The surface this nanobody covers belongs to a PH domain-containing protein from the fungal group leotiomyceta. It consists of a helix bearing both charged and nonpolar side chains, a neighboring strand and a long polar loop.

Target sequence: MFYNALIRTHHITSRKKVSALKRAADIHNCFVLLRSGGCPGIMYVEAKDQDAVESWVTVVRKLRYKDFQLATRPGPLHDENQTELRGQKQVPQTKMRDTRAGLSEVETVKEFGSLMEQRGVWKWWRKGMGYVG

Starting nanobody sequence: EVQLVESGGGLVKPGGSLRLSCAASGFTSGILTDAWFRQAPGKEREFVSKIYITGDSEYADSVKGRFTISRDNAKNSLYLQMNSLRAEDTAVYYCARAVSRDGKKAYIWGQGTLVTVSS

In silico complex, binder last:
């Protein structure tokens, strides 16, 4: 069972803060994705333990990003692709999850969305971002 | 390891059509986009079109309305339908996959397929 959370900020531009978030991801064994260099700043965190996700989110809070908003609180990850792909003999490469810990950055919201789709959390992510309705 | 193999290039008259294919094999994680680029003799490689995993697509201005990018997720294949071809479309066309690797954006490239538009 995995857990995840979603954070929005105004921007993510401080290299010192990103380095701190990377170290925290390694310490707490979290996968982290940032949309950096533009507005809005977006952070996605995922880990096997809810406490790991909460600890990483606590690090973000202490860094005092402008307009910090916990768009989706830490909670159980529901893999939307798993239901769709149930019983299939081969999973498409575009639906295969990478569970490795670490921090990655993307430049655009569309690139972020591609990774959310691939990780099976596309609908969850769109809801958290306010893109539905 | 991931390999991209293009096919479908050839000689075609102006106004004609051609469909390029790109087959991806091997494991890929962190896929951001699949894309087509092209390189004409003596010029820099230029962006043609890209498609996000979500299905959204973007085109260079020079090909909008004439080219259509699509992907078949089940076959892990990328396509470029080229219509109303012009002499300036002559180039080697490359399939590319943008991935998040070691926290950074990286491209995986195919070997290219030649498209020649000539009378």
């Amino acid at each position: 069972m995995f857990y995840n959370a979603l954070i929005r900020t105004h921007h993510i531009t401080s290299r010192k803060k990103v380095s701190a978030l990377k170290r925290a991801a390694d310490i707490h064994n979290c996968f982290v994705l940032l949309r950096s260099g533009g507005c809005p700043g977006i952070m996605y965190v995922e880990a096997k333990d809810q406490d790991a996700v909460e600890s990483w989110v606590t690090v973000v809070r202490k860094l005092r990003y402008k307009d910090f908003q916990l768009a989706t609180r830490p909670g159980p990850l529901h893999d939307e692709n798993q239901t769709e792909l149930r019983g299939q003999k081969q999973v498409p490469q575009t639906k295969m999850r990478d569970t490795r810990a670490g921090l990655s950055e993307v430049e655009t919201v569309k690139e972020f969305g591609s990774l959310m789709e691939q990780r099976g959390v596309w609908k969850w992510w769109r809801k958290g971002m306010g893109y539905v309705g | 390891e991931v390999q991209l193999v293009e096919s479908g290039g050839g000689l075609v008259k102006p106004g004609g059509s051609l469909r390029l294919s790109c087959a991806a094999s091997g494991f890929t994680s962190g896929i951001l986009t699949d894309a087509w680029f092209r390189q004409a003799p003596g010029k820099e490689r230029e962006f043609v079109s890209k498609i996000y995993i979500t299905g959204d697509s973007e085109y260079a201005d020079s090909v909008k309305g004439r080219f259509t990018i699509s992907r078949d997720n089940a076959k892990n294949s990328l396509y470029l339908q080229m219509n109303s071809l012009r002499a300036e479309d002559t180039a080697v066309y490359y399939c590319a996959r943008a991935v998040s690797r070691d926290g950074k954006k990286a491209y995986i490239w195919g070997q290219g397929t030649l498209v020649t538009v000539s009378s």

Residues are numbered sequentially along each chain, not by an antibody scheme, and every substitution is in the binder. All structures and outcomes here are computed predictions, with no affinity measurements behind them.

At the start, the binder's CDR1 spans the target's loop and helix, CDR2 lies against the helix, and CDR3 reaches both helix and strand. Each design is built from and compared with the reference, the best design so far, which is initially the starting sequence.

## Design 1: Tyr52 to Phe

Changing Tyr52 to Phe in CDR2 underperforms the reference in silico. Tyrosine rests against the target's Lys110 and Glu111, whereas the variant cannot be placed reliably on the target. Phenylalanine lacks only the hydroxyl, which suggests that a polar tip suits this charged patch. Tyr52 stays.

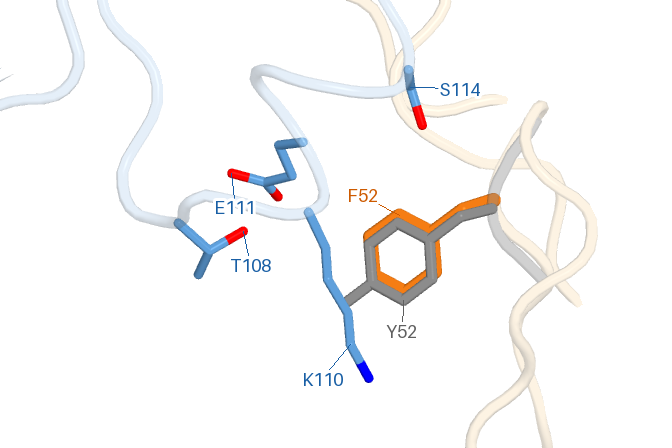
Tyr52 to Phe, with the old side chain in gray, the new one in orange, and target Thr108, Lys110, Glu111 and Ser114 in blue. The close-ups each come from a single predicted structure, whose polar contacts are dashed; the description keeps to bonds found in a majority of the models.

## Design 2: Ser100 to Ile

Ser100 to Ile in CDR3 outperforms the reference in silico by a wide margin. Serine's hydrogen bond to target Ser104 gives way to packing against target Val106, so this part of the strand seems to prefer a nonpolar partner. Elsewhere, CDR2 gains contact with the helix at Glu117 and Gln118, while some contacts with the target's loop disappear. This design becomes the reference.

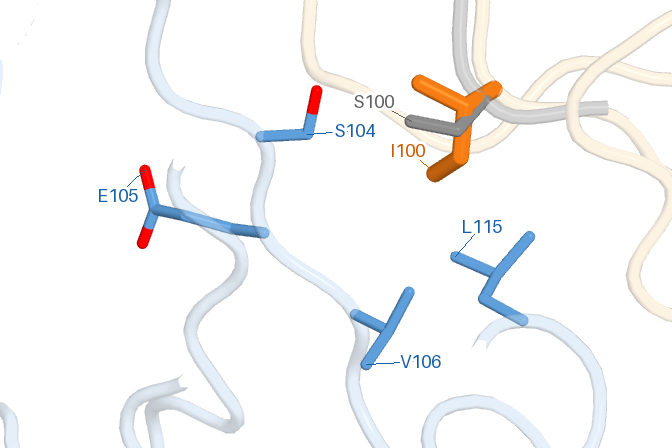
Ser100 to Ile beside target Ser104, Glu105, Val106 and Leu115.

## Design 3: Ile31 to Asn, Gly103 to Arg

Together, Ile31 to Asn in CDR1 and Gly103 to Arg in CDR3 underperform severely in silico. The original residues hydrogen-bond through their backbones, Ile31 to target Gln118 and Gly103 to the backbone of target Glu105. The variant has no dependable modelled position. Arginine may crowd the strand, or asparagine may unsettle CDR1, but the effects cannot be separated. Neither is kept.

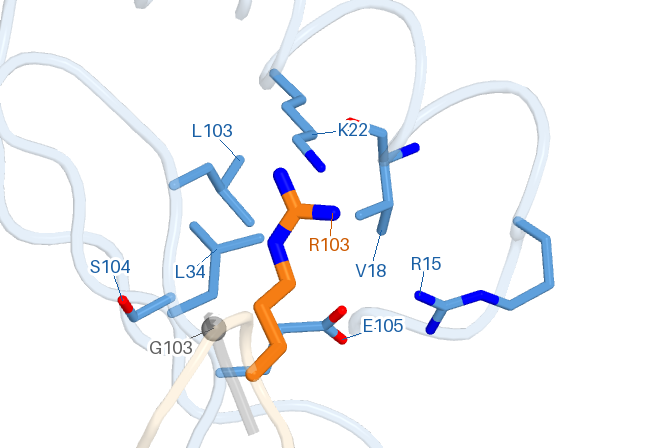
Gly103 to Arg, overlaid on the reference pose, near target Arg15, Leu103, Ser104 and Glu105.

## Design 4: Ser29 to Gly

With Ser29 to Gly in CDR1, the design matches the reference in silico. Serine only grazes target Asp98, and glycine is just as marginal against target Gln118, so little appears to be at stake. The binder's Gly30 gains a backbone hydrogen bond to that glutamine, while its Thr54 loses packing against target Glu117. The reference keeps serine.

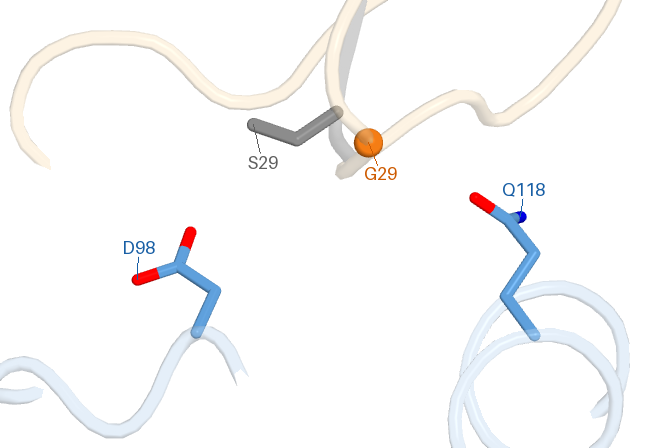
Ser29 to Gly with target Asp98 and Gln118.

## Design 5: Thr33 to Tyr

The CDR1 substitution Thr33 to Tyr outperforms the reference in silico. Threonine has no consistent contact, but tyrosine lies against target Glu111, probably because the larger ring can span the gap to the helix. The binder also gains a backbone hydrogen bond from Gly30 to target Gln118 and a salt bridge from Lys105 to target Glu107. Tyr33 joins Ile100 in the reference.

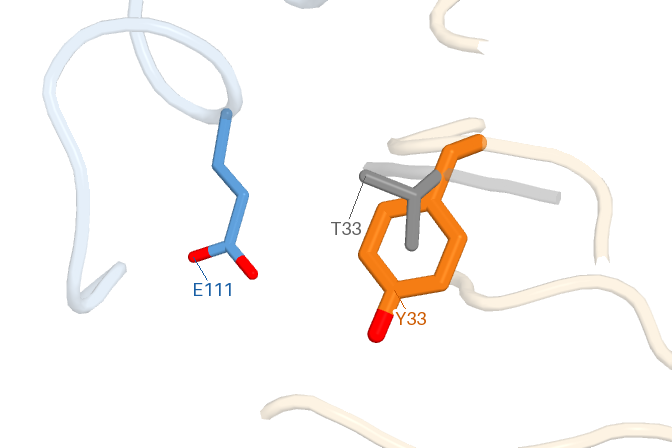
Thr33 to Tyr next to target Glu111.

## Design 6: Gly30 to Val, Ile31 to His

Combining Gly30 to Val with Ile31 to His greatly underperforms in silico. Valine trades glycine's backbone hydrogen bond to target Gln118 for packing against target Leu115, while histidine preserves isoleucine's backbone bond to Gln118. The salt bridge to target Glu107 is lost. A branched valine may strain CDR1, or the loop may need its nonpolar isoleucine. Both substitutions are dropped.

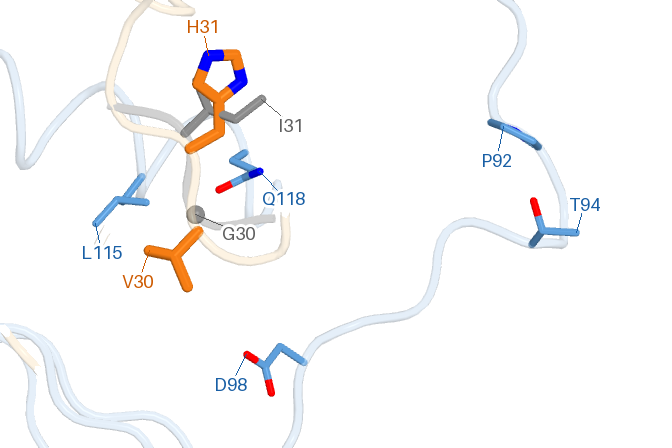
Gly30 to Val and Ile31 to His among target Pro92, Thr94, Asp98, Leu115 and Gln118.

## Design 7: Thr54 to Asn, Arg97 to Val

A design carrying Thr54 to Asn in CDR2 and Arg97 to Val in CDR3 underperforms in silico. Threonine sits against target Trp122, whereas asparagine merely brushes it and target Glu117. Neither residue at binder position 97 holds a lasting contact. The nanobody shifts, bringing its Phe27 onto target Pro92 and its Asp56 into a salt bridge with target Lys110. Losing threonine's methyl group beside the tryptophan may matter, though an indirect effect of Val97 is also possible. The reference stands.

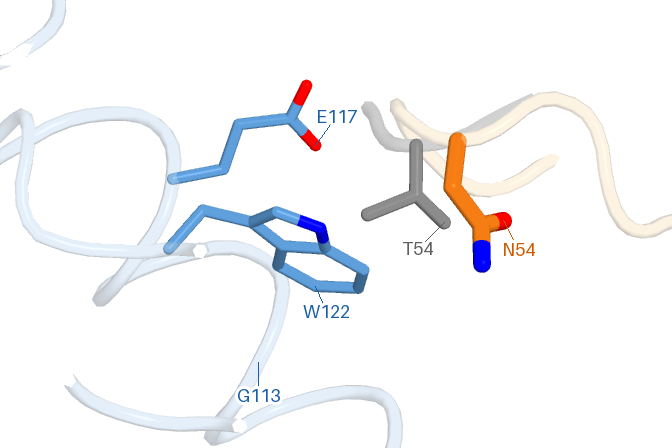
Thr54 to Asn near target Gly113, Glu117 and Trp122.

## Design 8: Arg101 to Val

Arg101 to Val in CDR3 performs on a par with the reference in silico. Neither side chain consistently reaches the target, which probably explains the tolerance. The salt bridge from binder Lys105 to target Glu107 disappears at no evident cost. The substitution is not carried forward.

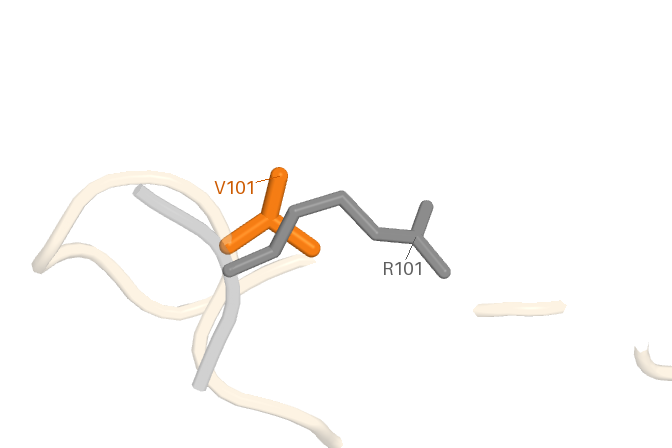
Arg101 to Val, with no target residue close enough to show.

## Design 9: Tyr52 to Leu

In silico, Tyr52 to Leu underperforms heavily. Leucine still lies against target Lys110 but gives up tyrosine's contact with Glu111. Elsewhere, binder Phe27 meets target Met96 and the bridge to target Glu107 is lost. Taken with the phenylalanine result, this suggests that both the broad ring and its hydroxyl contribute. Tyrosine is retained.

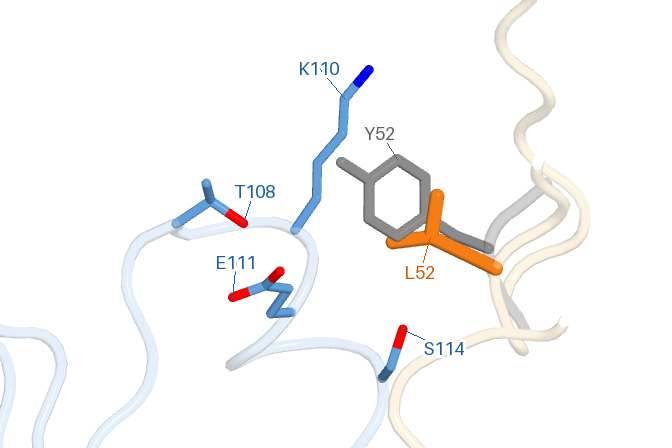
Tyr52 to Leu with target Thr108, Lys110, Glu111 and Ser114.

## Design 10: Gly30 to Arg, Ile53 to Val

Pairing Gly30 to Arg with Ile53 to Val outperforms the reference in silico. Arginine keeps glycine's backbone bond to target Gln118. It also forms a salt bridge with target Asp98, packs against target Phe31 and Arg100, and hydrogen-bonds to the latter's backbone. These gains may outweigh its closeness to the positive charges of target Arg100 and Arg119.

In CDR2, isoleucine touches target Pro92, Ser114 and Gln118, while the smaller valine rests on Ser114 and Glu117, with a backbone hydrogen bond to Ser114. Binder Phe27 now meets target Lys95, binder Ser29 hydrogen-bonds to target Asp98 and Arg100, and the Glu107 bridge is lost. Neither substitution is tested alone, so the credit belongs to the pair. Both enter the reference.

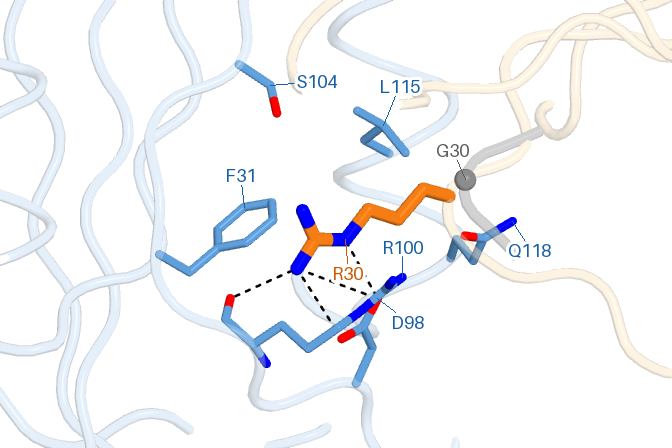
Gly30 to Arg among target Phe31, Asp98, Arg100 and Gln118.

## Design 11: Ser29 to Asn

Ser29 to Asn leaves performance in silico essentially unchanged. Serine's hydrogen bonds to target Asp98 and Arg100 become glancing contacts with those residues and Gln118. Such bonds may be worth little where water can replace them. Serine remains.

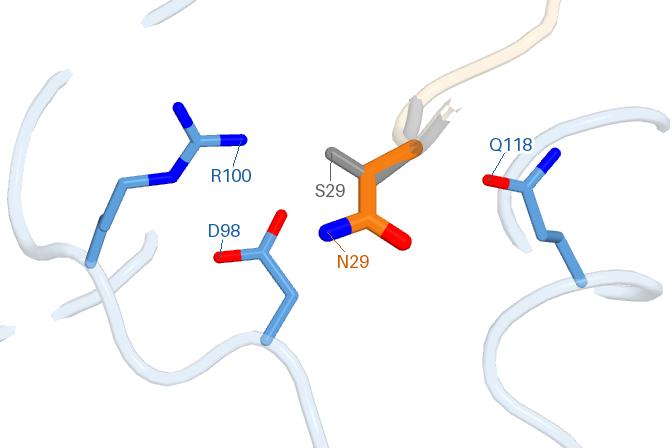
Ser29 to Asn beside target Asp98, Arg100 and Gln118.

## Design 12: Lys104 to Ser

Changing Lys104 to Ser in CDR3 comes out level with the reference in silico. Lysine has no regular partner on the target, and serine only skims target Glu105, so the charge seems dispensable. Binder Phe27 loses its contact with target Lys95. The reference is unchanged.

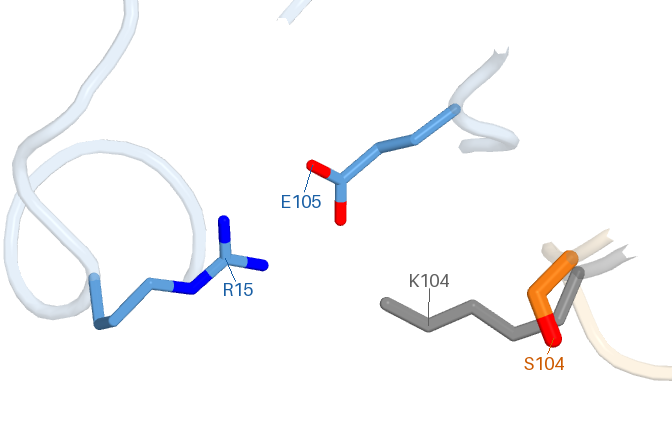
Lys104 to Ser near target Arg15 and Glu105.

## Design 13: Tyr52 to Lys

The design with Tyr52 to Lys underperforms in silico by a large margin. Tyrosine covers target Lys110 and Glu111, but the variant's placement is too uncertain to assign contacts. Although lysine could in principle pair with the glutamate, it lacks the ring and may be repelled by target Lys110. It is not adopted.

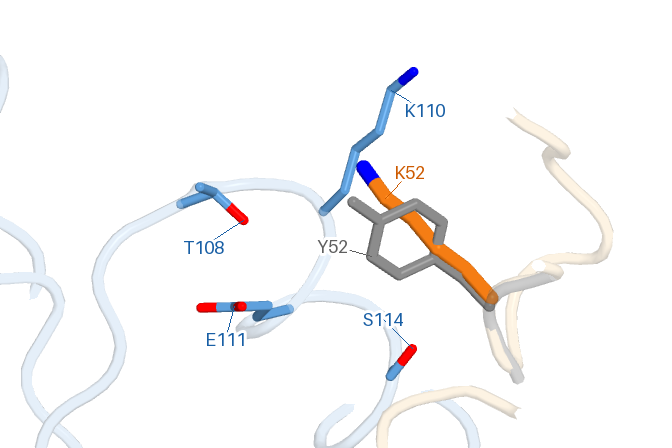
Tyr52 to Lys, overlaid on the reference pose, with target Thr108, Lys110, Glu111 and Ser114.

## Design 14: Ser29 to Gly

Now beside Arg30, Ser29 to Gly roughly ties with the reference in silico. The hydrogen bonds to target Asp98 and Arg100 are replaced by a backbone bond to target Gln118, and binder Phe27 leaves target Lys95. The serine side chain again appears to add little, and the reference stays as it is.

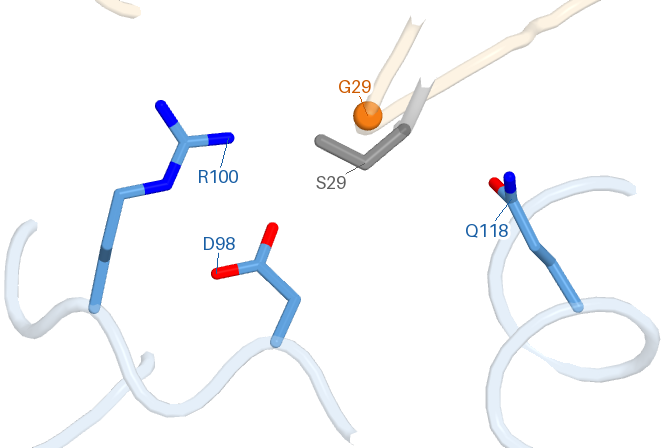
Ser29 to Gly near target Asp98, Arg100 and Gln118.

## Design 15: Arg30 to Tyr, Ile100 to Val

Made together, Arg30 to Tyr and Ile100 to Val sharply underperform in silico. Tyrosine lies against target Phe31 and Asp98 and hydrogen-bonds to the aspartate, but arginine's salt bridge and its bonds to target Arg100 and Gln118 are gone. Binder Ile100 by now only lightly touches target Ser104, Glu105, Val106 and Leu115, and valine does likewise but misses Glu105. Binder Ser29 loses its hydrogen bonds, while Val53 gains packing against target Gln118. The lost arginine is a plausible cause, but the shorter valine may contribute. Neither substitution is retained.

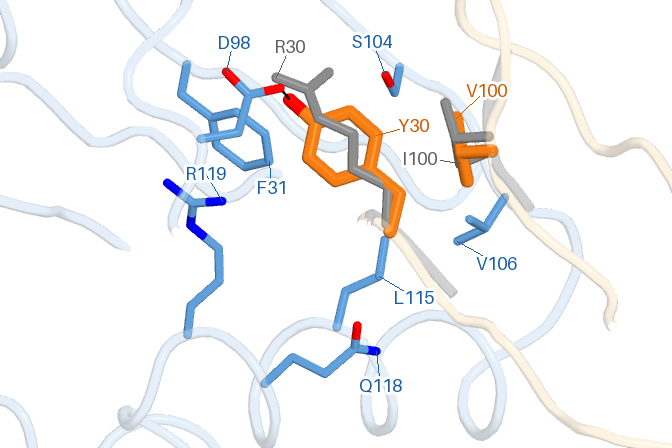
Arg30 to Tyr and Ile100 to Val with target Phe31, Asp98, Ser104, Val106, Leu115 and Gln118.

## What the predictions favor

Design 10 is the best overall and far outperforms the start in silico, with a confidently predicted interface. It carries Gly30 to Arg, Thr33 to Tyr, Ile53 to Val and Ser100 to Ile.

Final sequence: EVQLVESGGGLVKPGGSLRLSCAASGFTSRILYDAWFRQAPGKEREFVSKIYVTGDSEYADSVKGRFTISRDNAKNSLYLQMNSLRAEDTAVYYCARAVIRDGKKAYIWGQGTLVTVSS

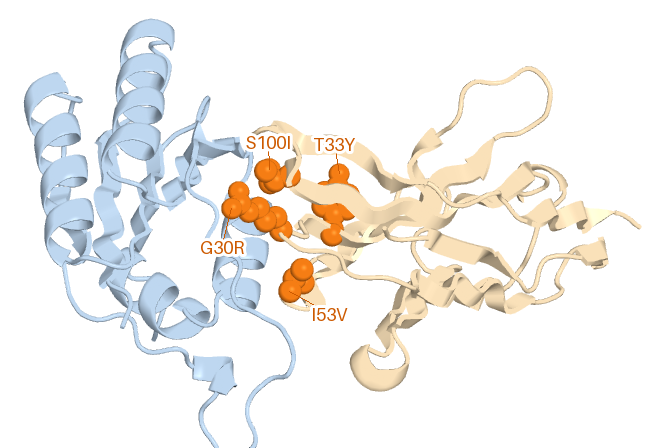
The final complex, with the target in pale blue, the binder in pale orange and the side chains that differ from the start as orange spheres.

Along the target's helix, the predictions favor tyrosines at binder positions 52 and 33, covering target Lys110 and Glu111. Beside the strand they favor nonpolar isoleucine over serine at binder position 100. Toward target Asp98 they favor a long, positive arginine at position 30, at least when paired with a compact valine at 53. The modelled interface also rests on binder Leu32, nestled against target Val106, Glu111 and Leu115, and on salt bridges from binder Glu58 and Lys105 to target Lys110 and Glu111, although these positions are never varied.

Binder positions 29, 101 and 104 tolerate the substitutions tried but gain nothing from them. The predictions argue most clearly against replacing Tyr52. With less certainty, since the evidence comes from paired substitutions, they also discourage valine or tyrosine at binder position 30, polar replacements for Ile31, asparagine in place of Thr54, and a bulky side chain at Gly103, where the two backbones meet.